# Antibody substitutions against a Rap1a domain protein

The target is a Rap1a immunity protein domain-containing protein from Bdellovibrionota.

Target sequence: MKTKLSILALVLAFGPYTLLQHAKVMDVPLGAFLGEWSYANGYDFSAKIFNNFACHKNEAVACSLLAELEARSGDMIQASNLTMKACSLGLSSACPQILE

Starting antibody Fv: VH: QVQLVQSGAEVKKPGSSVKVSCKASGGSLSSYIISWVRQAPGQGLEWMGGITLIYDATNYAQKFQGRVTITADESTSTAYMELSSLRSEDTAVYYCARTGDVRELVPLPLKVWGQGTLVTVSS VL: AIRMTQSPSSVSASVGDRVTITCRASQGIGNAVAWYQQKPGRAPKLLISTASTSISGVPSRFSGGGSGRGFTLTISSLQLEDFATYYCQQNYKFPYTFGQGTKVEIK

Predicted starting complex, target first:
């Protein structure tokens, strides 16, 4: 909570450049949180940066959010690839609904 | 078997709007790209735009940006395309078409097509 | 937008002929090409995906090839039901774009 509020203030005031300067405090849960927060608030540039970071660290939800951002920009091949990665990482909503 | 059933033919005056519906029978819309493609008489196919509900994404061809609105109602499995400020050159057959599931391999070709809706724009 | 250029614009052919249609993209698109058949008054029908992958229920006489920027659709032995217009389409990125079409006519 306290750390998330401090980094939120940095994102609002200084953006992704400042977060790169503070990379030593960024961990995977924090990167995923900032990715989700940026996405929810329509900060598409920051959302791509944080969700790309967290997706590279195999956070399934971040891959799914990055897929949505890529789809909005029209890169449906990348969106589909990221969705398949999210499925492989255990996000069941990203997996096809196949009858067994 | 999934079918896309479109609303009937329409005759419109220049400057008006048209809204064409596309209902998916026996299936959901959410994980498919639902596209709208038009074909003027004697002409080729022209992609207008598409909607992908699972991505919360709507995309338009630049030619139609500002005149076309694509929406969908997941509860009725129906997609809509509205084209405003109609001109005589908008006279065409309007198709809806659906891809494969974006969560599967090879999803992006337009696999299922509606029967088409003729929109005639004349004074 | 990625331009797809088809050739020829039309072909006159007889039953049993081999017909080859080409499609060229304005940039590299890997294998992100589909081919459609359209008969008059009918919606297009998907024949080939991913440049060369046949769709279930499509006769084996239809084959696709190519990658990068150059693509082909081949009908190895033309049948009466194959007289139609054929379109290539890139699905590499939006906006999706189609070739201008190739009309295959009976001689």
């Amino acid at each position: 909570m306290k750390t998330k509020l401090s980094i939120l203030a940095l994102v609002l005031a200084f953006g992704p450049y400042t977060l790169l300067q503070h990379a030593k405090v960024m961990d995977v849960p924090l990167g995923a949180f900032l990715g989700e927060w940026s996405y929810a608030n329509g900060y598409d540039f920051s959302a791509k940066i944080f969700n790309n970071f967290a997706c590279h660290k195999n956070e399934a939800v971040a891959c799914s959010l990055l897929a949505e951002l890529e789809a909005r920009s029209g890169d449906m091949i990348q969106a589909s690839n990221l969705t398949m990665k999210a499925c492989s990482l255990g996000l069941s909503s990203a997996c096809p609904q196949i009858l067994e | 078997q999934v079918q896309l059933v479109q609303s009937g033919a329409e005759v419109k005056k220049p400057g008006s709007s048209v809204k064409v519906s596309c209902k998916a029978s026996g299936g959901s819309l959410s994980s498919y790209i639902i596209s709208w493609v038009r074909q003027a008489p004697g002409q080729g196919l022209e992609w207008m735009g598409g909607i992908t509900l699972i991505y919360d994404a709507t995309n338009y061809a630049q030619k139609f940006q500002g005149r076309v609105t694509i929406t969908a109602d997941e509860s009725t499995s129906t997609a809509y395309m509205e084209l405003s400020s109609l001109r005589s050159e908008d006279t065409a057959v309007y198709y809806c078409a659906r891809t494969g599931d974006v969560r599967e391999l090879v999803p992006l070709p337009l696999k299922v097509w509606g029967q088409g809706t003729l929109v005639t724009v004349s004074s | 937008a990625i331009r797809m250029t088809q050739s020829p614009s039309s072909v006159s052919a007889s039953v049993g002929d081999r017909v080859t249609i080409t499609c060229r993209a304005s940039q590299g698109i890997g294998n992100a090409v589909a081919w459609y058949q359209q008969k008059p008054g009918r919606a297009p029908k998907l024949l080939i995906s991913t440049a060369s992958t046949s769709i279930s229920g499509v006769p084996s006489r239809f084959s696709g090839g190519g990658s990068g920027r150059g693509f082909t659709l081949t009908i190895s032995s033309l049948q009466l039901e194959d007289f139609a217009t054929y379109y290539c389409q890139q699905n590499y990125k939006f906006p999706y774009t189609f070739g201008q079409g190739t009309k295959v006519e009976i001689k």

All structures and binding outcomes here are computed predictions, not measurements.

1. The first design is H:V102I/H:R103Q, in CDR-H3 (H: and L: mark the heavy and light chains, target residues have no prefix, and numbering is sequential along each chain). H:V102 hydrogen-bonds to S80 through its backbone, while H:R103 lies against T83, A94, C95 and P96 and hydrogen-bonds to the C95 backbone. The design ranks far worse than the starting antibody, which remains the incumbent. It cannot be placed reliably on the target. Glutamine may be too short to replace arginine here, though the extra bulk of isoleucine could also matter.

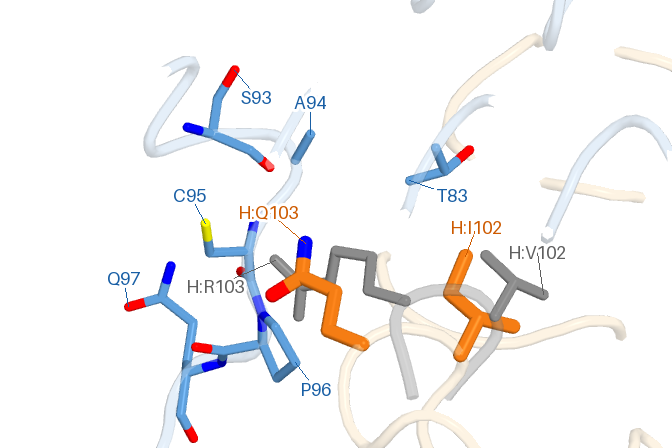
H:V102I/H:R103Q overlaid on the earlier pose near T83 and S93 to Q97, with old side chains gray, new ones orange and target residues blue. Only one of the repeated predictions is pictured each time, with dashes for its possible hydrogen bonds; the discussion ignores those that don't recur across predictions.

2. H:V102S/L:Y92M changes the same valine along with a CDR-L3 tyrosine that rests on I77. The pair is computed to be strongly unfavorable, and no dependable binding mode emerges. Serine could in principle keep the backbone bond to S80, so the cost may lie in losing valine's influence on loop shape, or the ring against I77.

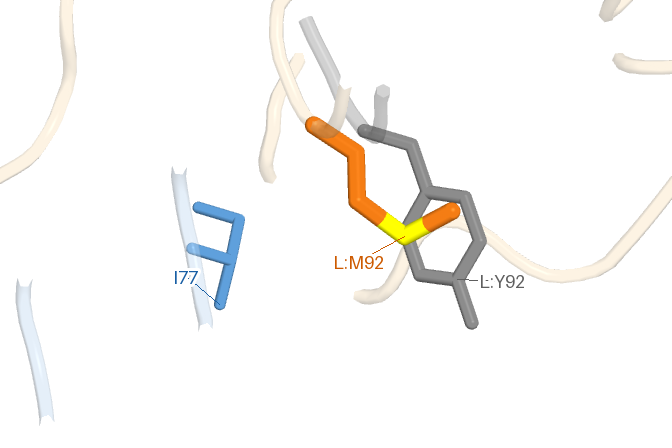
L:Y92M beside target I77.

3. In H:Y55H/L:A32S, the CDR-H2 tyrosine being replaced contacts A67, E68, A71, M76 and A79, and hydrogen-bonds to T83 and the A79 backbone. L:A32, in CDR-L1, only grazes I77. This design ranks far worse, with no trustworthy placement. I suspect the heavy-chain change, since histidine is smaller and more polar, and could hardly cover these helical alanines while reaching as far as the tyrosine hydroxyl.

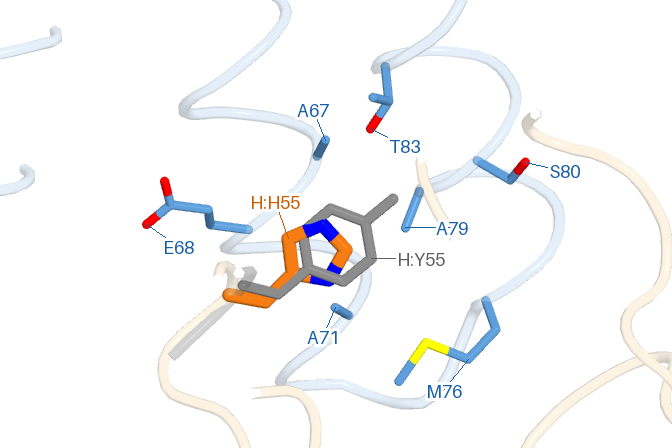
H:Y55H overlaid on the earlier pose among target A67, E68, A71, M76, A79 and T83.

4. Next comes H:I33P/H:R103Y. H:I33, in CDR-H1, leans on M76, and H:R103 spans T83 and A94 to P96. The result is far worse than the incumbent, and the arrangement of the complex is uncertain. Proline removes a backbone NH and may distort CDR-H1, while a rigid tyrosine is unlikely to follow arginine's flexible path to C95. Either could be responsible.

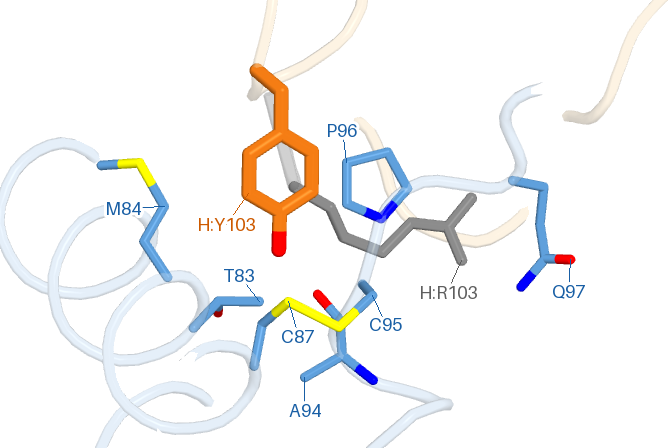
H:R103Y superimposed on the earlier pose, with target T83, M84, C87 and A94 to Q97.

5. H:T52V/L:N91Y alters two marginal contacts, H:T52 in CDR-H2 with M76 and L:N91 in CDR-L3 with I77. It ranks better and becomes the incumbent. H:V52 now packs against M76, whereas L:Y91 still only brushes I77. Exchanging threonine's hydroxyl for a methyl keeps the shape and gives methionine a nonpolar neighbor. That is the likelier source of the gain, although the substitutions are not tested separately.

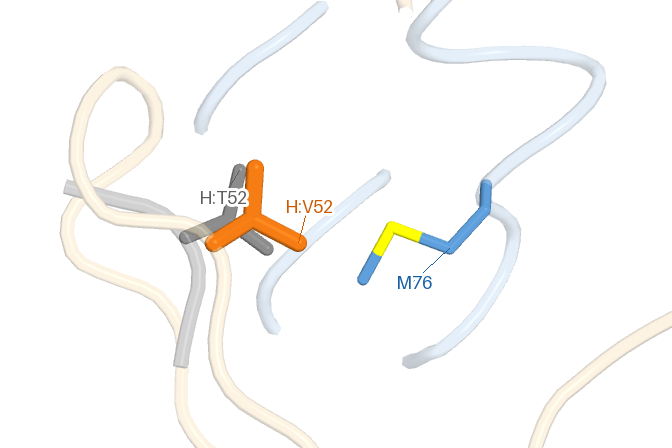
H:T52V next to target M76.

6. H:R103Y/L:Y92V is built on this new incumbent, where H:R103 still lies along T83, A94, C95 and P96, and L:Y92 only skims D75 and I77. The combination is computed to be highly unfavorable and is dropped. There is no reliable complex to inspect, but H:R103Y has now fared badly with two different partners, suggesting that an aromatic ring is a poor stand-in for this arginine.

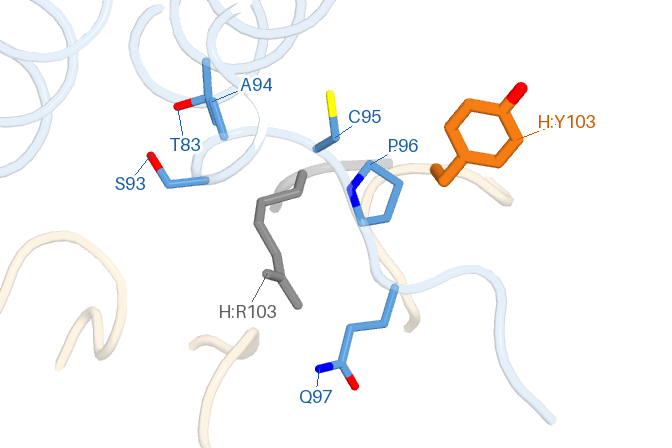
H:R103Y set onto the earlier pose beside target T83 and S93 to Q97.

7. H:V102H/H:L108A stays within CDR-H3, replacing the valine whose backbone bonds to S80 and a leucine that covers M76 and I77. It ranks far below the incumbent, and its position on the target is unresolved. Alanine would probably leave that hydrophobic pair partly uncovered, and histidine may be awkward to accommodate near S80.

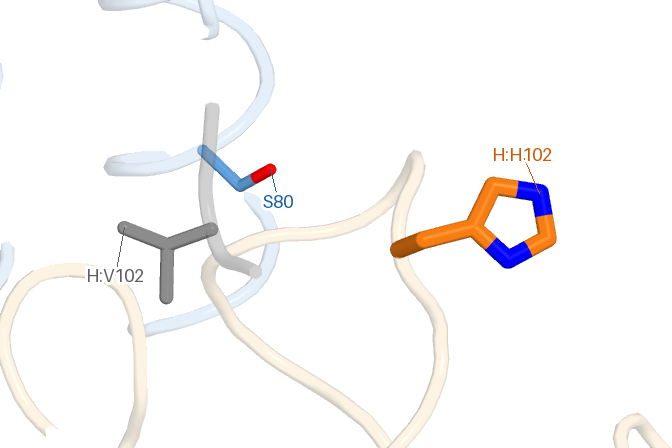
H:V102H overlaid on the earlier pose at target S80.

8. H:L105S/H:V106S puts two serines into CDR-H3. H:L105 sits against M84, while H:V106 has no persistent target contact. The change is computed to be favorable, and both serines are carried forward. H:S105 is left with only a glancing contact to M84, and H:S106 makes nothing lasting, so the contacts do not explain the gain. Small polar residues may simply suit an exposed stretch of loop.

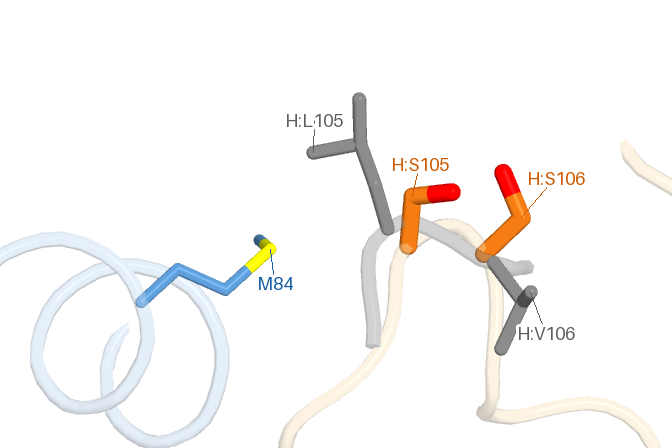
H:L105S/H:V106S with target M84.

9. H:S31N/H:E104T replaces a CDR-H1 serine that does not consistently reach the target and a CDR-H3 glutamate that rests on P96. The design ranks worse, so the incumbent stands. H:T104 keeps the P96 contact and H:N31 gains no lasting one. Nothing in these contacts accounts for the decline or assigns it to either substitution.

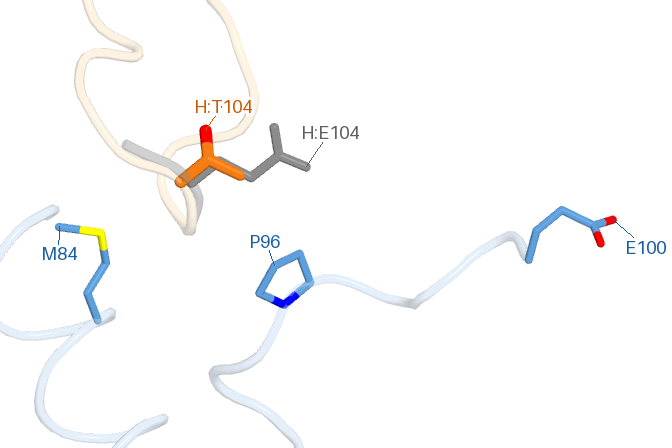
H:E104T near target M84, P96 and E100.

10. H:V102F/H:R103T returns to the neighbors that hydrogen-bond to S80 and the C95 backbone, respectively. The ranking is far worse, and the antibody finds no convincing placement. Threonine is probably much too short to stretch from T83 to P96, and phenylalanine adds considerable bulk where the loop backbone approaches the target helix.

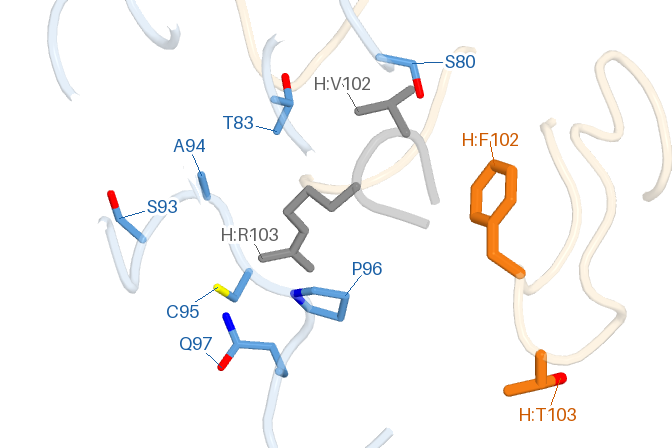
H:V102F/H:R103T laid over the earlier pose, with target S80, T83 and S93 to Q97.

11. H:V102F/H:E104T leaves the arginine in place and changes the residues on either side, which contact S80 and P96. This is computed to be strongly unfavorable. H:F102 keeps the backbone bond and adds packing against A79 and S80, and H:T104 stays on P96. However, H:Y55 loses its packing with A71 and A79 and its hydrogen bond to the A79 backbone. My reading is that the new ring competes with H:Y55 for space around A79, gaining local contact at the expense of a more valuable one. The milder decline of design 9, which shares H:E104T, fits that view.

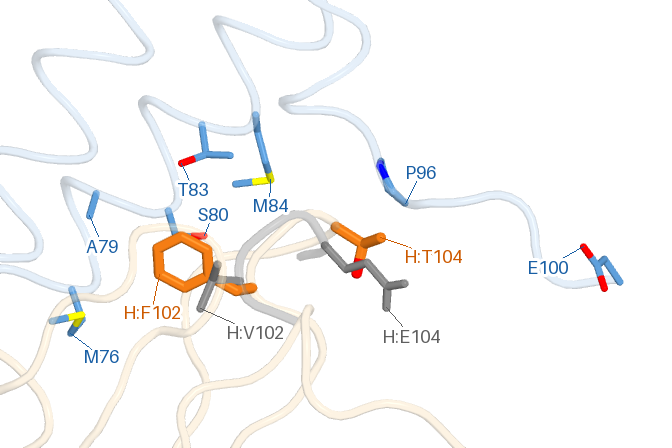
H:V102F/H:E104T among target M76, A79, S80, T83, M84 and P96.

12. H:I33V/L:Y92E shortens the isoleucine on M76 and puts an acid where tyrosine lightly touches D75 and I77. It ranks about level with the incumbent and is not adopted. H:V33 still meets M76, and L:E92 remains at the fringe of D75 and I77. A smaller branched hydrophobe seems adequate at H:33, and the L:92 ring appears dispensable. That shifts suspicion in designs 2 and 6 toward their heavy-chain substitutions.

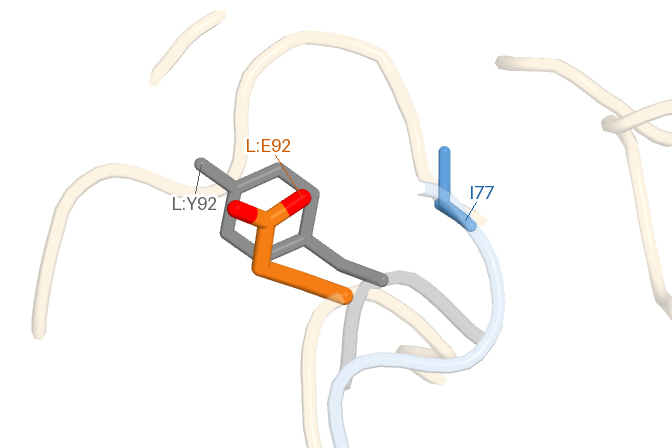
L:Y92E beside target I77.

13. H:E104T/H:P109A changes the glutamate on P96 together with a CDR-H3 proline that has no regular target contact. The pair ranks better and gives a new incumbent. H:T104 retains P96 and now hydrogen-bonds to S80 through its backbone, while H:A109 makes no sustained contact. The same threonine lacks this bond in designs 9 and 11, so removing the proline may let the loop settle differently against the helix. The credit belongs to the pair, since H:P109A is not tried alone.

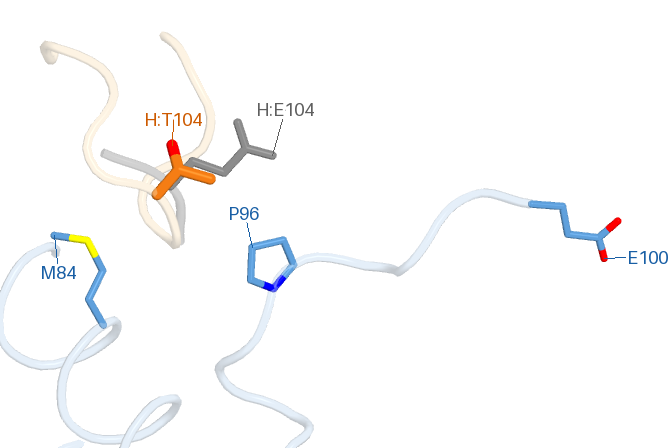
H:E104T with target M84, P96 and E100.

14. L:K93R is a single substitution in CDR-L3, where the lysine just reaches G74. It is computed to be favorable and joins the incumbent. L:R93 forms a salt bridge with D75, and here the gain can be assigned to one residue. Both side chains are positive, so the advantage probably comes from arginine's longer reach and its flat guanidinium group, which pairs well with a carboxylate.

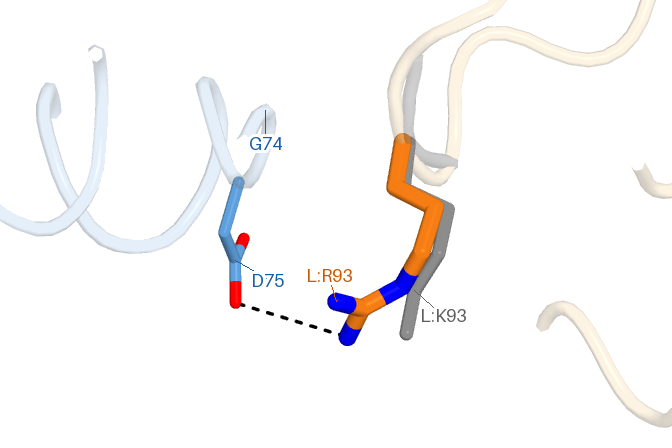
L:K93R alongside target G74 and D75.

15. H:R103T/L:F94Y replaces the arginine on T83 and A94 to P96, and adds a hydroxyl to a CDR-L3 phenylalanine. L:F94 lies on G74 and M76 and shares a backbone-to-backbone hydrogen bond with G74. The design ranks far worse and is discarded. The antibody adopts a different pose, in which H:T103 has no stable target contact and L:Y94 sits against G90, hydrogen-bonding to the backbone of target L89. Losing the arginine plausibly releases the original arrangement, though the added hydroxyl may contribute.

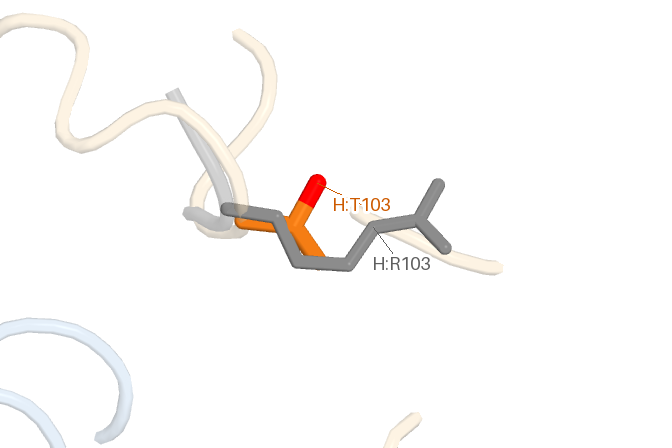
H:R103T with the earlier antibody superimposed on the new pose and no target residue within drawing range.

The best overall is design 14, which ranks far better than the start and has a confidently predicted interface. It carries H:T52V/H:E104T/H:L105S/H:V106S/H:P109A and L:N91Y/L:K93R.

Final antibody Fv: VH: QVQLVQSGAEVKKPGSSVKVSCKASGGSLSSYIISWVRQAPGQGLEWMGGIVLIYDATNYAQKFQGRVTITADESTSTAYMELSSLRSEDTAVYYCARTGDVRTSSPLALKVWGQGTLVTVSS VL: AIRMTQSPSSVSASVGDRVTITCRASQGIGNAVAWYQQKPGRAPKLLISTASTSISGVPSRFSGGGSGRGFTLTISSLQLEDFATYYCQQYYRFPYTFGQGTKVEIK

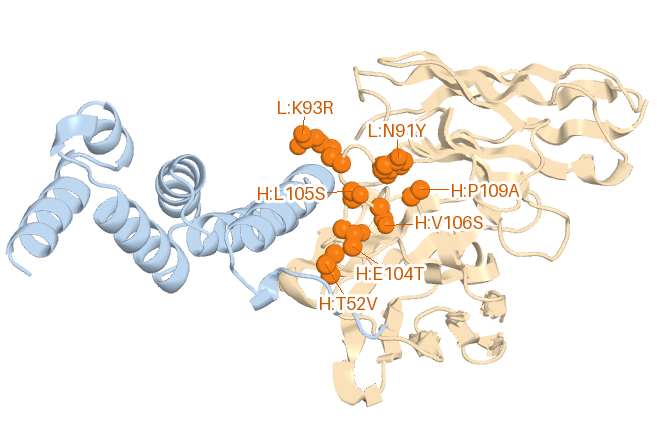
The final complex, with the target pale blue, the antibody pale orange and side chains that differ from the start as orange spheres.

For this target, the predictions favor a tyrosine at H:55, lying across A67, E68, A71 and A79 and hydrogen-bonding to T83 and the A79 backbone. They also favor an arginine at H:103 that reaches the C95 backbone, beside a compact valine at H:102 whose own backbone meets S80. Every design that alters one of these positions ranks far worse, although each carries a second substitution.

Around M76 and I77, the preferred surface is nonpolar: isoleucine or valine at H:33, valine at H:52, leucine at H:108 and phenylalanine at L:94. The neighboring charges are met by their opposites, with L:R93 on D75 and H:D56, which is never varied, on R72. Elsewhere in CDR-H3, the predictions favor serines at H:105 and H:106, and threonine at H:104 when alanine replaces the H:109 proline. L:92 appears more permissive.

The changes to avoid, as modelled, are shorter or aromatic replacements for H:R103, a smaller ring at H:55, and bulk at H:102 that could crowd H:Y55. Proline at H:33 and alanine at H:108 are also suspect. Added contact appears to help predicted binding only when the main anchors keep their places.